The target is copper resistance protein CopC, from Acetobacteraceae.

Target sequence: MNSQPGADATTAAPGDIELRFSEAPLARLSGVELQTASGAVIPVSSKGMDKNMLVVIPQHPLKTGSYTVKWHVVTADTHRTQGAFAFTVR

Starting minibinder sequence: GILYDVYINGERFIAGAVIEAPDADDPGERWVYFIFPAKYRDALERHRRKKPARISVTLPGGRKIRATMNYVNAPDDDDDDEVTVEAEIDPN

Modelled complex:
């Protein structure tokens, strides 16, 4: 899995968060959650793109601070994988 | 197709599909996905926030699944009429 923002990156507030996977996710069974450093869940929407990508769009512009992205993916063989990464908005 | 009576904190919802998936790294972690009409989105999200959101369903053949809701994946635009719930199947 590769992401933009990258894991542990410090960046200006992104308009979206992009996660690219080596195996195509079933977008309807897959999901991404965005949290503040305190663990509060930030409202987002997500969608599949380009076969192998999930795009996460925050409802509101992200403020300065640290964020955790938690994700799960189900592939066509009905196996689940999961992970997390963090980034910082300056 | 088959419809499923899914109870979440005792409230009845009707799902169009129930799909089980093992975790690739830990097969003992068992996950289940419920596909609902999008009209249930707000009610499902309210249950998810109440932690724990306990789910039960009886499958064809009588097998029962008890699970705890983890995630609600709502469609991101107006061209999808379904919402998916991910839940972790409770240990024995």
């Amino acid at each position: 899995m590769n992401s933009q923002p990258g894991a542990d990156a410090t960046t200006a507030a992104p308009g979206d968060i992009e996660l690219r996977f080596s195996e195509a996710p079933l977008a309807r069974l897959s999901g991404v959650e965005l949290q503040t450093a305190s663990g509060a869940v930030i409202p987002v929407s997500s969608k599949g793109m380009d076969k192998n990508m999930l795009v996460v769009i925050p409802q509101h512009p992200l403020k300065t601070g640290s964020y955790t992205v938690k994700w799960h993916v189900v592939t066509a063989d009905t196996h689940r994988t999961q992970g997390a990464f963090a980034f910082t908005v300056r | 197709g088959i419809l499923y009576d899914v109870y979440i904190n005792g409230e009845r919802f009707i799902a169009g599909a129930v799909i089980e998936a093992p975790d690739a790294d830990d097969p003992g972690e068992r996950w289940v996905y419920f596909i609902f009409p999008a009209k249930y989105r707000d009610a499902l999200e309210r249950h998810r926030r109440k932690k724990p959101a306990r789910i039960s369903v009886t499958l064809p053949g009588g097998r029962k699944i008890r699970a705890t809701m983890n995630y609600v994946n709502a469609p991101d635009d107006d061209d999808d009429d379904e919402v998916t719930v991910e839940a972790e199947i409770d240990p024995n």

All structures here are predicted, and every outcome is computed from them rather than measured.

## Asp23 to Leu

What happens if Asp23, on the binder's second strand, becomes Leu? Predicted affinity decreases. The aspartate forms a salt bridge with the target's Arg80, which a hydrocarbon side chain cannot do. However, the candidate has no reliable placement on the target, so we cannot pin the loss on that bridge.

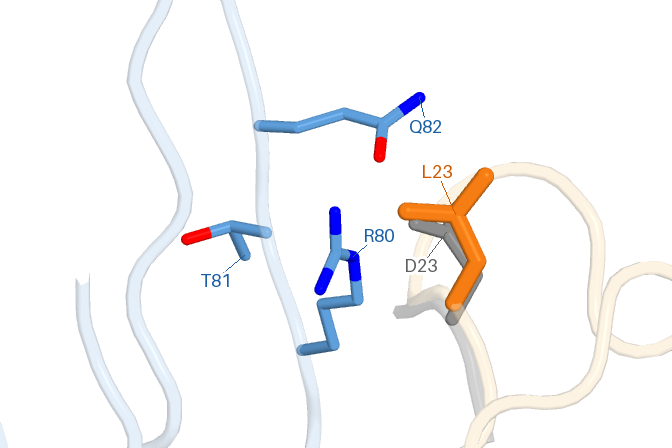
Asp23 to Leu beside target Arg80, Thr81 and Gln82, with the old side chain gray, the new one orange and the target's residues blue. These views use one predicted model apiece and draw its polar contacts as dashes; the text follows the consensus of the predictions, so the two can differ.

## Ala24 to Asp, Asn70 to Phe

How does the starting binder fare with loop residue Ala24 changed to Asp and fifth-strand Asn70 to Phe? The modelled interaction gets weaker. Asp24 keeps alanine's backbone hydrogen bond with target Arg80, hydrogen-bonds to His79, and rests against His79 and Thr81. Asn70 only grazes Arg80, and Phe70 finds no lasting partner. Meanwhile, binder Tyr71 loses its hold on target Gly31 and Val32. That may outweigh the gains, though neither mutation can be blamed individually.

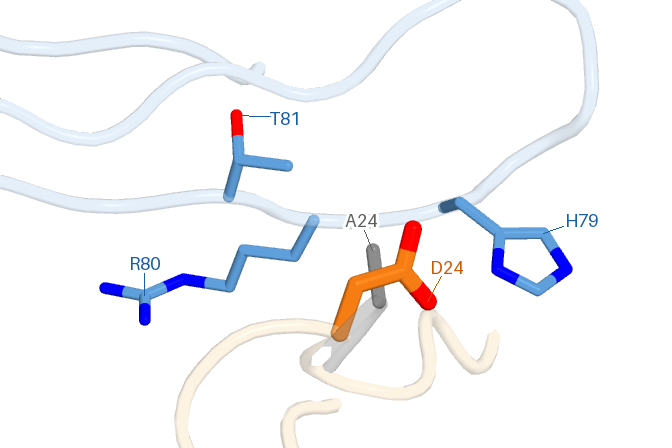
Ala24 to Asp, with target His79, Arg80 and Thr81.

## Glu86 to Val

Can Val stand in for Glu86 on the binder's sixth strand? This is predicted to weaken binding greatly, and no dependable complex emerges. Glu86 lies against target His72, hydrogen-bonds to it and forms a salt bridge with Arg80. Valine suits strands, but it is short and nonpolar, so this site probably needs the carboxylate.

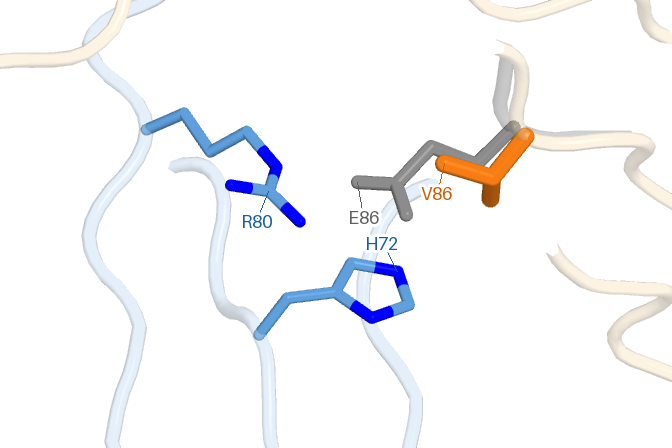
Glu86 to Val, with target His72 and Arg80.

## Pro22 to Gly, Asn70 to Leu

What about changing the binder's Pro22 to Gly, on the second strand, together with Asn70 to Leu? The pair is computed to be highly unfavorable. Pro22 makes a backbone hydrogen bond with target Arg80, while Asn70 hardly reaches the target. Glycine may loosen the strand, but with a joint change and no trustworthy model of the complex, the cause stays open.

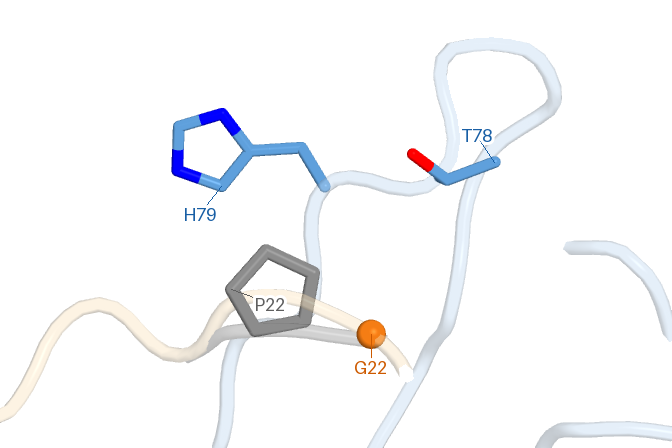
Pro22 to Gly, with target Thr78 and His79.

## Pro22 to Lys

And if the binder's Pro22 becomes Lys, on its own? Predicted affinity increases, making this the best design so far. Lys22 keeps the backbone hydrogen bond with target Arg80 and adds backbone bonding with Thr78. Lysine has the amide hydrogen that proline lacks, without glycine's floppiness, which plausibly improves the pairing of the chains. Binder Asp76 also gains a hydrogen bond to target Ser45. Notice that Asp23 loses its salt bridge, which is apparently dispensable.

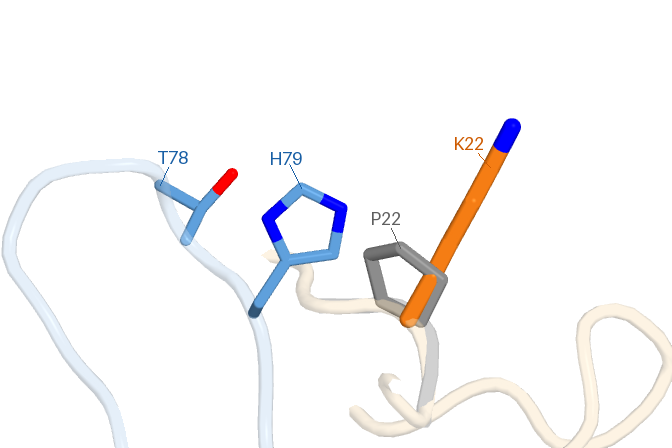
Pro22 to Lys, with target Thr78 and His79.

## Tyr71 to Thr

With Lys22 in place, what does Tyr71 to Thr do on the binder's fifth strand? It is predicted to be harmful. The tyrosine covers target Gly31, Val32 and His72 and hydrogen-bonds to the Val32 backbone, whereas threonine merely brushes His72. Glycine's lack of a side chain leaves room for a ring, and threonine seems too short to fill it.

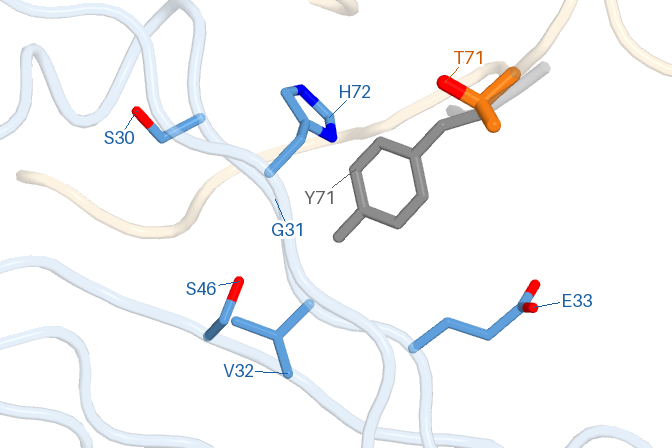
Tyr71 to Thr, with target Gly31, Val32, His72 and their neighbours.

## Ala21 to Leu

What follows from Ala21 to Leu on the binder's second strand? The modelled interaction weakens. Alanine touches target Thr78, and leucine reaches Val74 as well. But binder Lys22 loses its backbone bonds with Thr78 and Arg80, and Ile19 leaves target Leu29. Despite new hydrogen bonds elsewhere, the extra bulk appears to push this strand out of position.

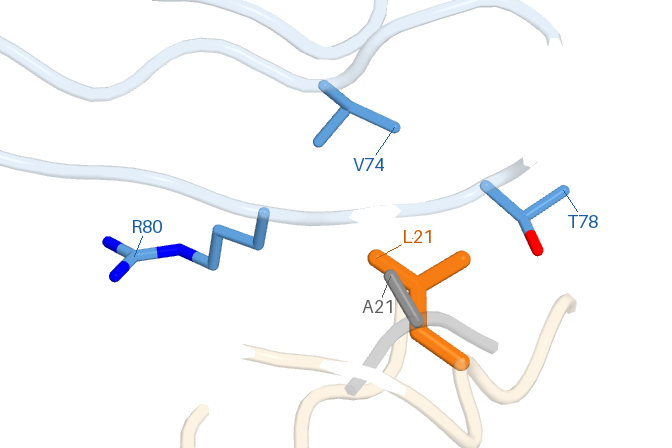
Ala21 to Leu, with target Val74, Thr78 and Arg80.

## Glu82 to Arg

Does reversing a charge on the binder's sixth strand, Glu82 to Arg, matter? It is predicted to be harmless but no improvement, so Glu82 stays. Its salt bridge with target Arg28 gives way to simple packing, and binder Asp80 forms a bridge with Arg28 instead. A nearby acid can apparently cover for the missing one.

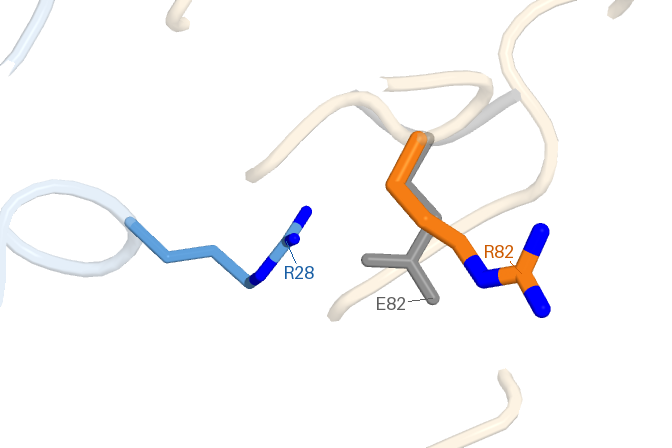
Glu82 to Arg, with target Arg28.

## Asp23 to Glu

What if the binder's Asp23 becomes Glu? Predicted affinity decreases sharply. Asp23 now scarcely meets target Arg80, and Glu23 has no stable contact. The binder shifts, losing the backbone bonds of Lys22 and the packing of Ile19 on target Leu29. Since both Leu and Glu fare worse, aspartate may help shape the end of this strand, although its contacts do not show how.

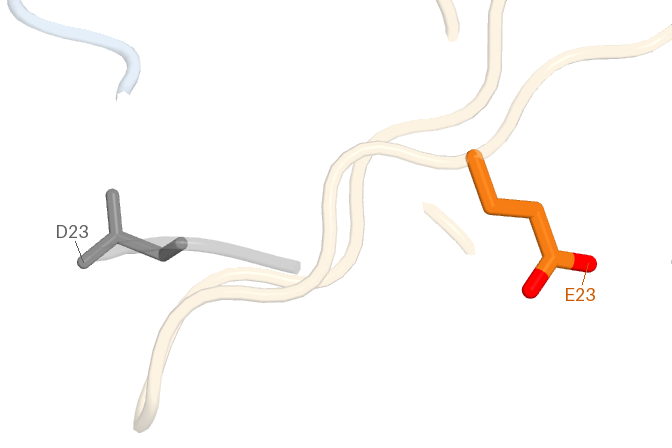
Asp23 to Glu, with the earlier binder laid onto the new pose and no target residue near enough to draw.

## Arg48 to His, Asp77 to Glu

How do Arg48 to His, in the binder's helix, and Asp77 to Glu, in a loop, work out together? They are predicted to strengthen binding, and both enter the best design so far. Arg48 only skims target Glu33, and His48 makes no persistent contact.

Where Asp77 has no regular partner, Glu77 hydrogen-bonds to target Ser45, lies against Ser45 and Ile57, and bonds backbone to backbone with Ser46. Binder Ala74 settles on Val44 and Ser45, and Pro75 pairs with the Ser46 backbone, while Asp76 releases Ser45. Glutamate's longer reach may help seat the loop, but this candidate cannot separate the mutations' effects.

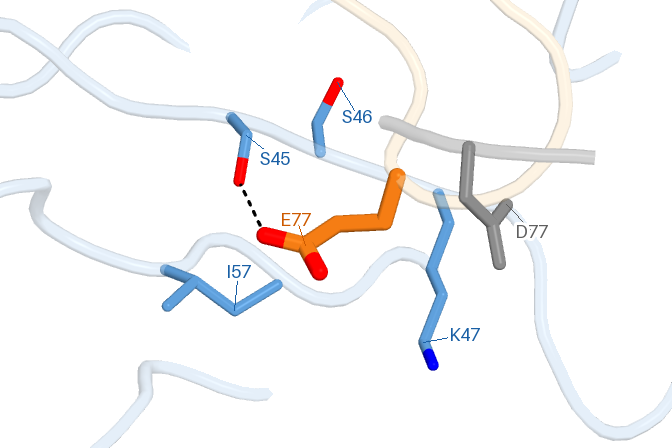
Asp77 to Glu, with target Ser45, Ser46, Lys47 and Ile57.

## Tyr71 to Ser

Where does the binder's Tyr71 to Ser take this design? The modelled interaction gets much weaker. Serine keeps none of the tyrosine's contacts with target Gly31, Val32 and His72, and binder residues 74 and 75 lose their grip on the Val44 to Ser46 stretch. As with threonine, a hydroxyl seems insufficient without the ring that carries it to the target.

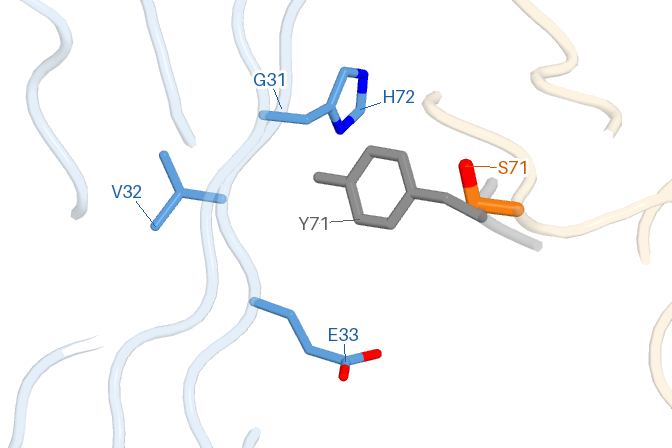
Tyr71 to Ser, with target Gly31, Val32, Glu33 and His72.

## Glu82 to Tyr

What difference does the binder's Glu82 to Tyr make? Predicted affinity is essentially unchanged, and the mutation is not kept. Tyrosine leans on target Arg28 in place of the salt bridge, and this time binder Asp79 supplies the opposite charge. The position looks tolerant, probably because spare acids lie close by.

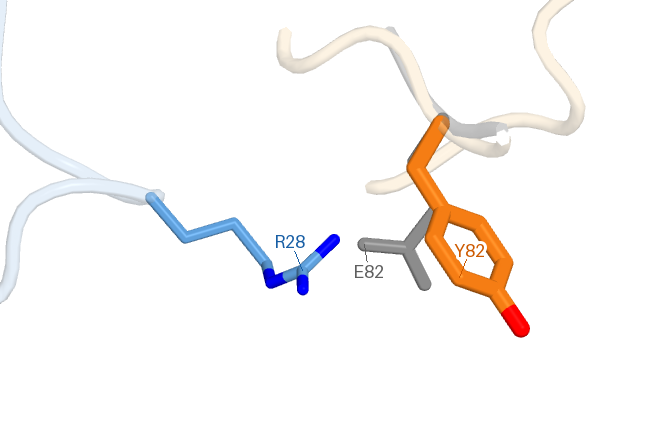
Glu82 to Tyr, with target Arg28.

## Tyr33 to Trp

How does one aromatic compare with another when Tyr33, on the binder's third strand, becomes Trp? The swap is computed to be very unfavorable. Tyr33 sits against target Leu29 and Val74 and hydrogen-bonds to Arg80. Tryptophan is larger and lacks the hydroxyl, so a poor fit is likely, though its placement is too uncertain to inspect.

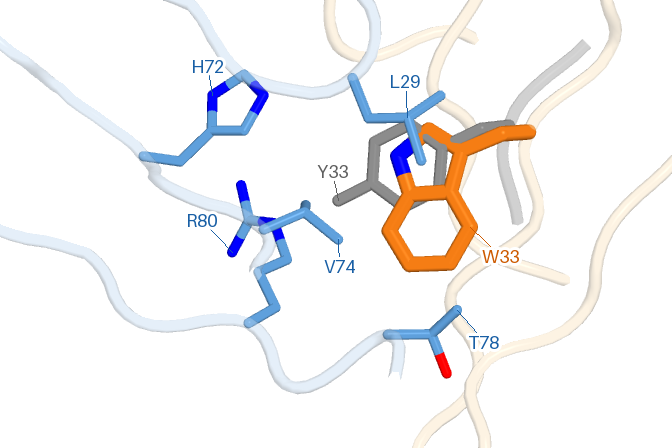
Tyr33 to Trp, with target Leu29, His72, Val74, Thr78 and Arg80.

## Pro75 to Arg

What comes of Pro75 to Arg in the binder's loop? It is predicted to be helpful, and this candidate becomes the best design so far. Arg75 makes the same backbone hydrogen bond with target Ser46 as proline, and binder Ala21 loses its contact with target Thr78. The contacts do not explain the gain. Removing proline's rigid ring may let the loop sit more comfortably.

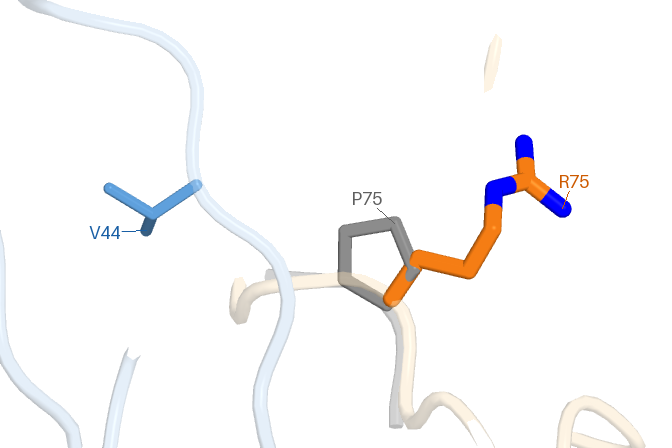
Pro75 to Arg, with target Val44.

## Tyr33 to Arg

Now suppose the binder's Tyr33 becomes Arg: what happens? Predicted affinity decreases steeply, with no convincing bound arrangement. Arginine would bring positive charge to the greasy patch of target Leu29 and Val74, next to the positive Arg80. Taken with tryptophan, this suggests that the site needs tyrosine's particular size and hydroxyl.

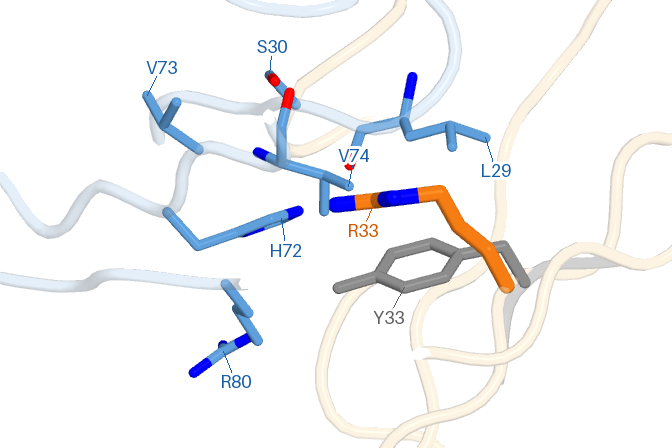
Tyr33 to Arg, laid onto the earlier design's pose, with target Leu29, Val74, Arg80 and their neighbours.

## Lys22 to Pro, Glu77 to Asp

What if the binder's Lys22 returns to Pro and Glu77 to Asp? Together they are predicted to weaken binding. Pro22 keeps the backbone bond with target Arg80 but not with Thr78. Asp77 retains backbone bonding with Ser46 but loses the hydrogen bond and packing at Ser45, as one might expect of a shorter acid. Either loss could contribute.

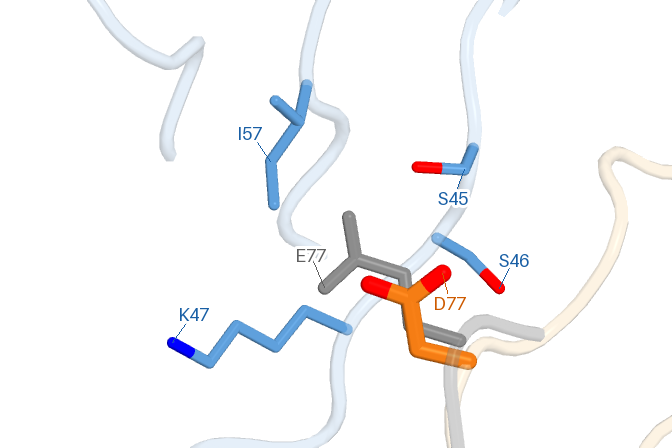
Glu77 to Asp, with target Ser45, Ser46, Lys47 and Ile57.

## Glu86 to Arg

How does the binder respond to Glu86 to Arg? The modelled interaction becomes far weaker, and the complex cannot be placed with confidence. The glutamate engages target His72 and Arg80, whereas arginine would set like charges face to face. Since neutral valine also fares badly, losing the acid is probably damaging even without repulsion.

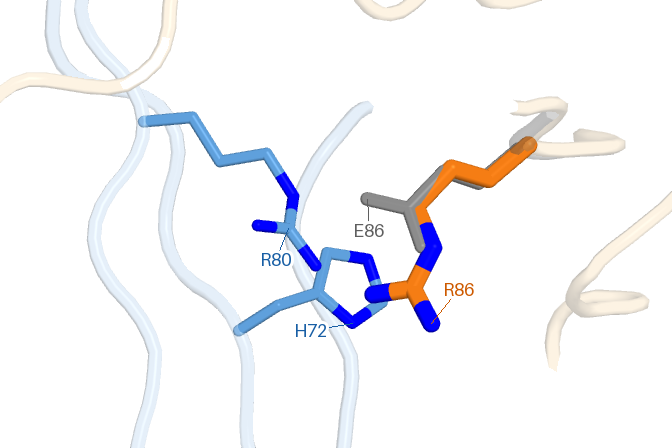
Glu86 to Arg, with target His72 and Arg80.

## Lys22 to Pro

What does the binder's Lys22 to Pro do alone? It is computed to be unfavorable. Proline rests against target Thr78, but the backbone bonds with Thr78 and Arg80 disappear. This reversal suffices to lower predicted affinity, supporting the value of backbone pairing here and leaving the separate contribution of Glu77 unresolved.

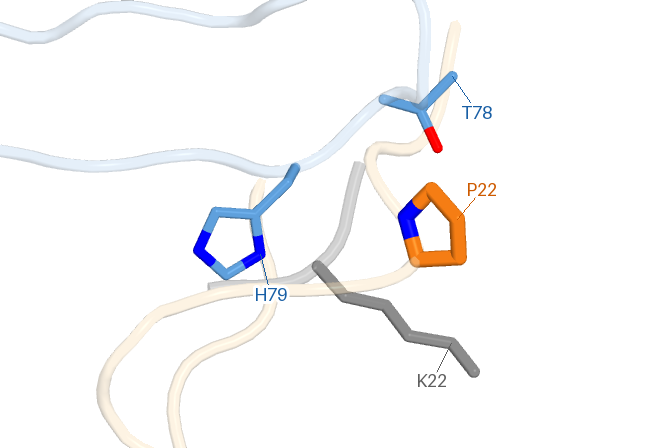
Lys22 to Pro, with target Thr78 and His79.

## What CopC wants from a binder

The best design overall carries Pro22 to Lys, Arg48 to His, Pro75 to Arg and Asp77 to Glu. Its interface is confidently modelled, and its predicted binding is much stronger than at the start.

Final sequence: GILYDVYINGERFIAGAVIEAKDADDPGERWVYFIFPAKYRDALERHHRKKPARISVTLPGGRKIRATMNYVNARDEDDDDEVTVEAEIDPN

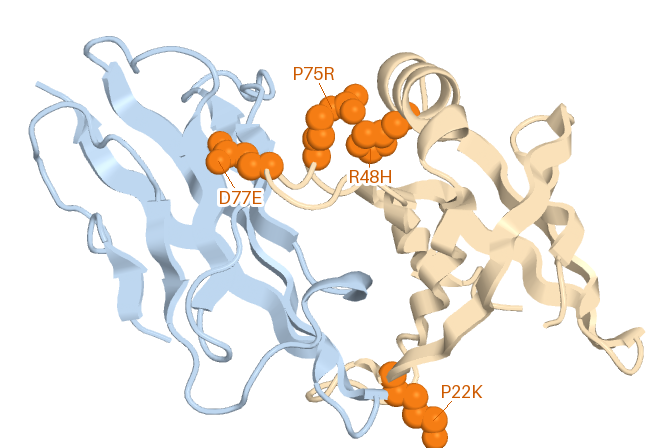
The final complex, with the target pale blue, the binder pale orange and the side chains that differ from the start as orange spheres.

The predictions favor a binder anchored by Tyr33 against target Leu29, Val74 and Arg80, by Tyr71 over Gly31, Val32 and His72, and by the acidic Glu86 facing His72 and Arg80. Binder Ile19 and Trp31 add packing on Leu29 and Arg80, respectively.

Around these anchors, they favor backbone pairing: binder Lys22 and Ala24 with target Thr78 and Arg80, and binder Arg75 and Glu77 with target Ser46, with Glu77 also reaching Ser45. Position 82, beside target Arg28, accepts acidic, basic or aromatic side chains.

The changes predicted to be worth avoiding are proline at binder positions 22 and 75, extra bulk at 21, replacing Asp23, a larger or positive residue at 33, a small one at 71, and losing the acid at 86.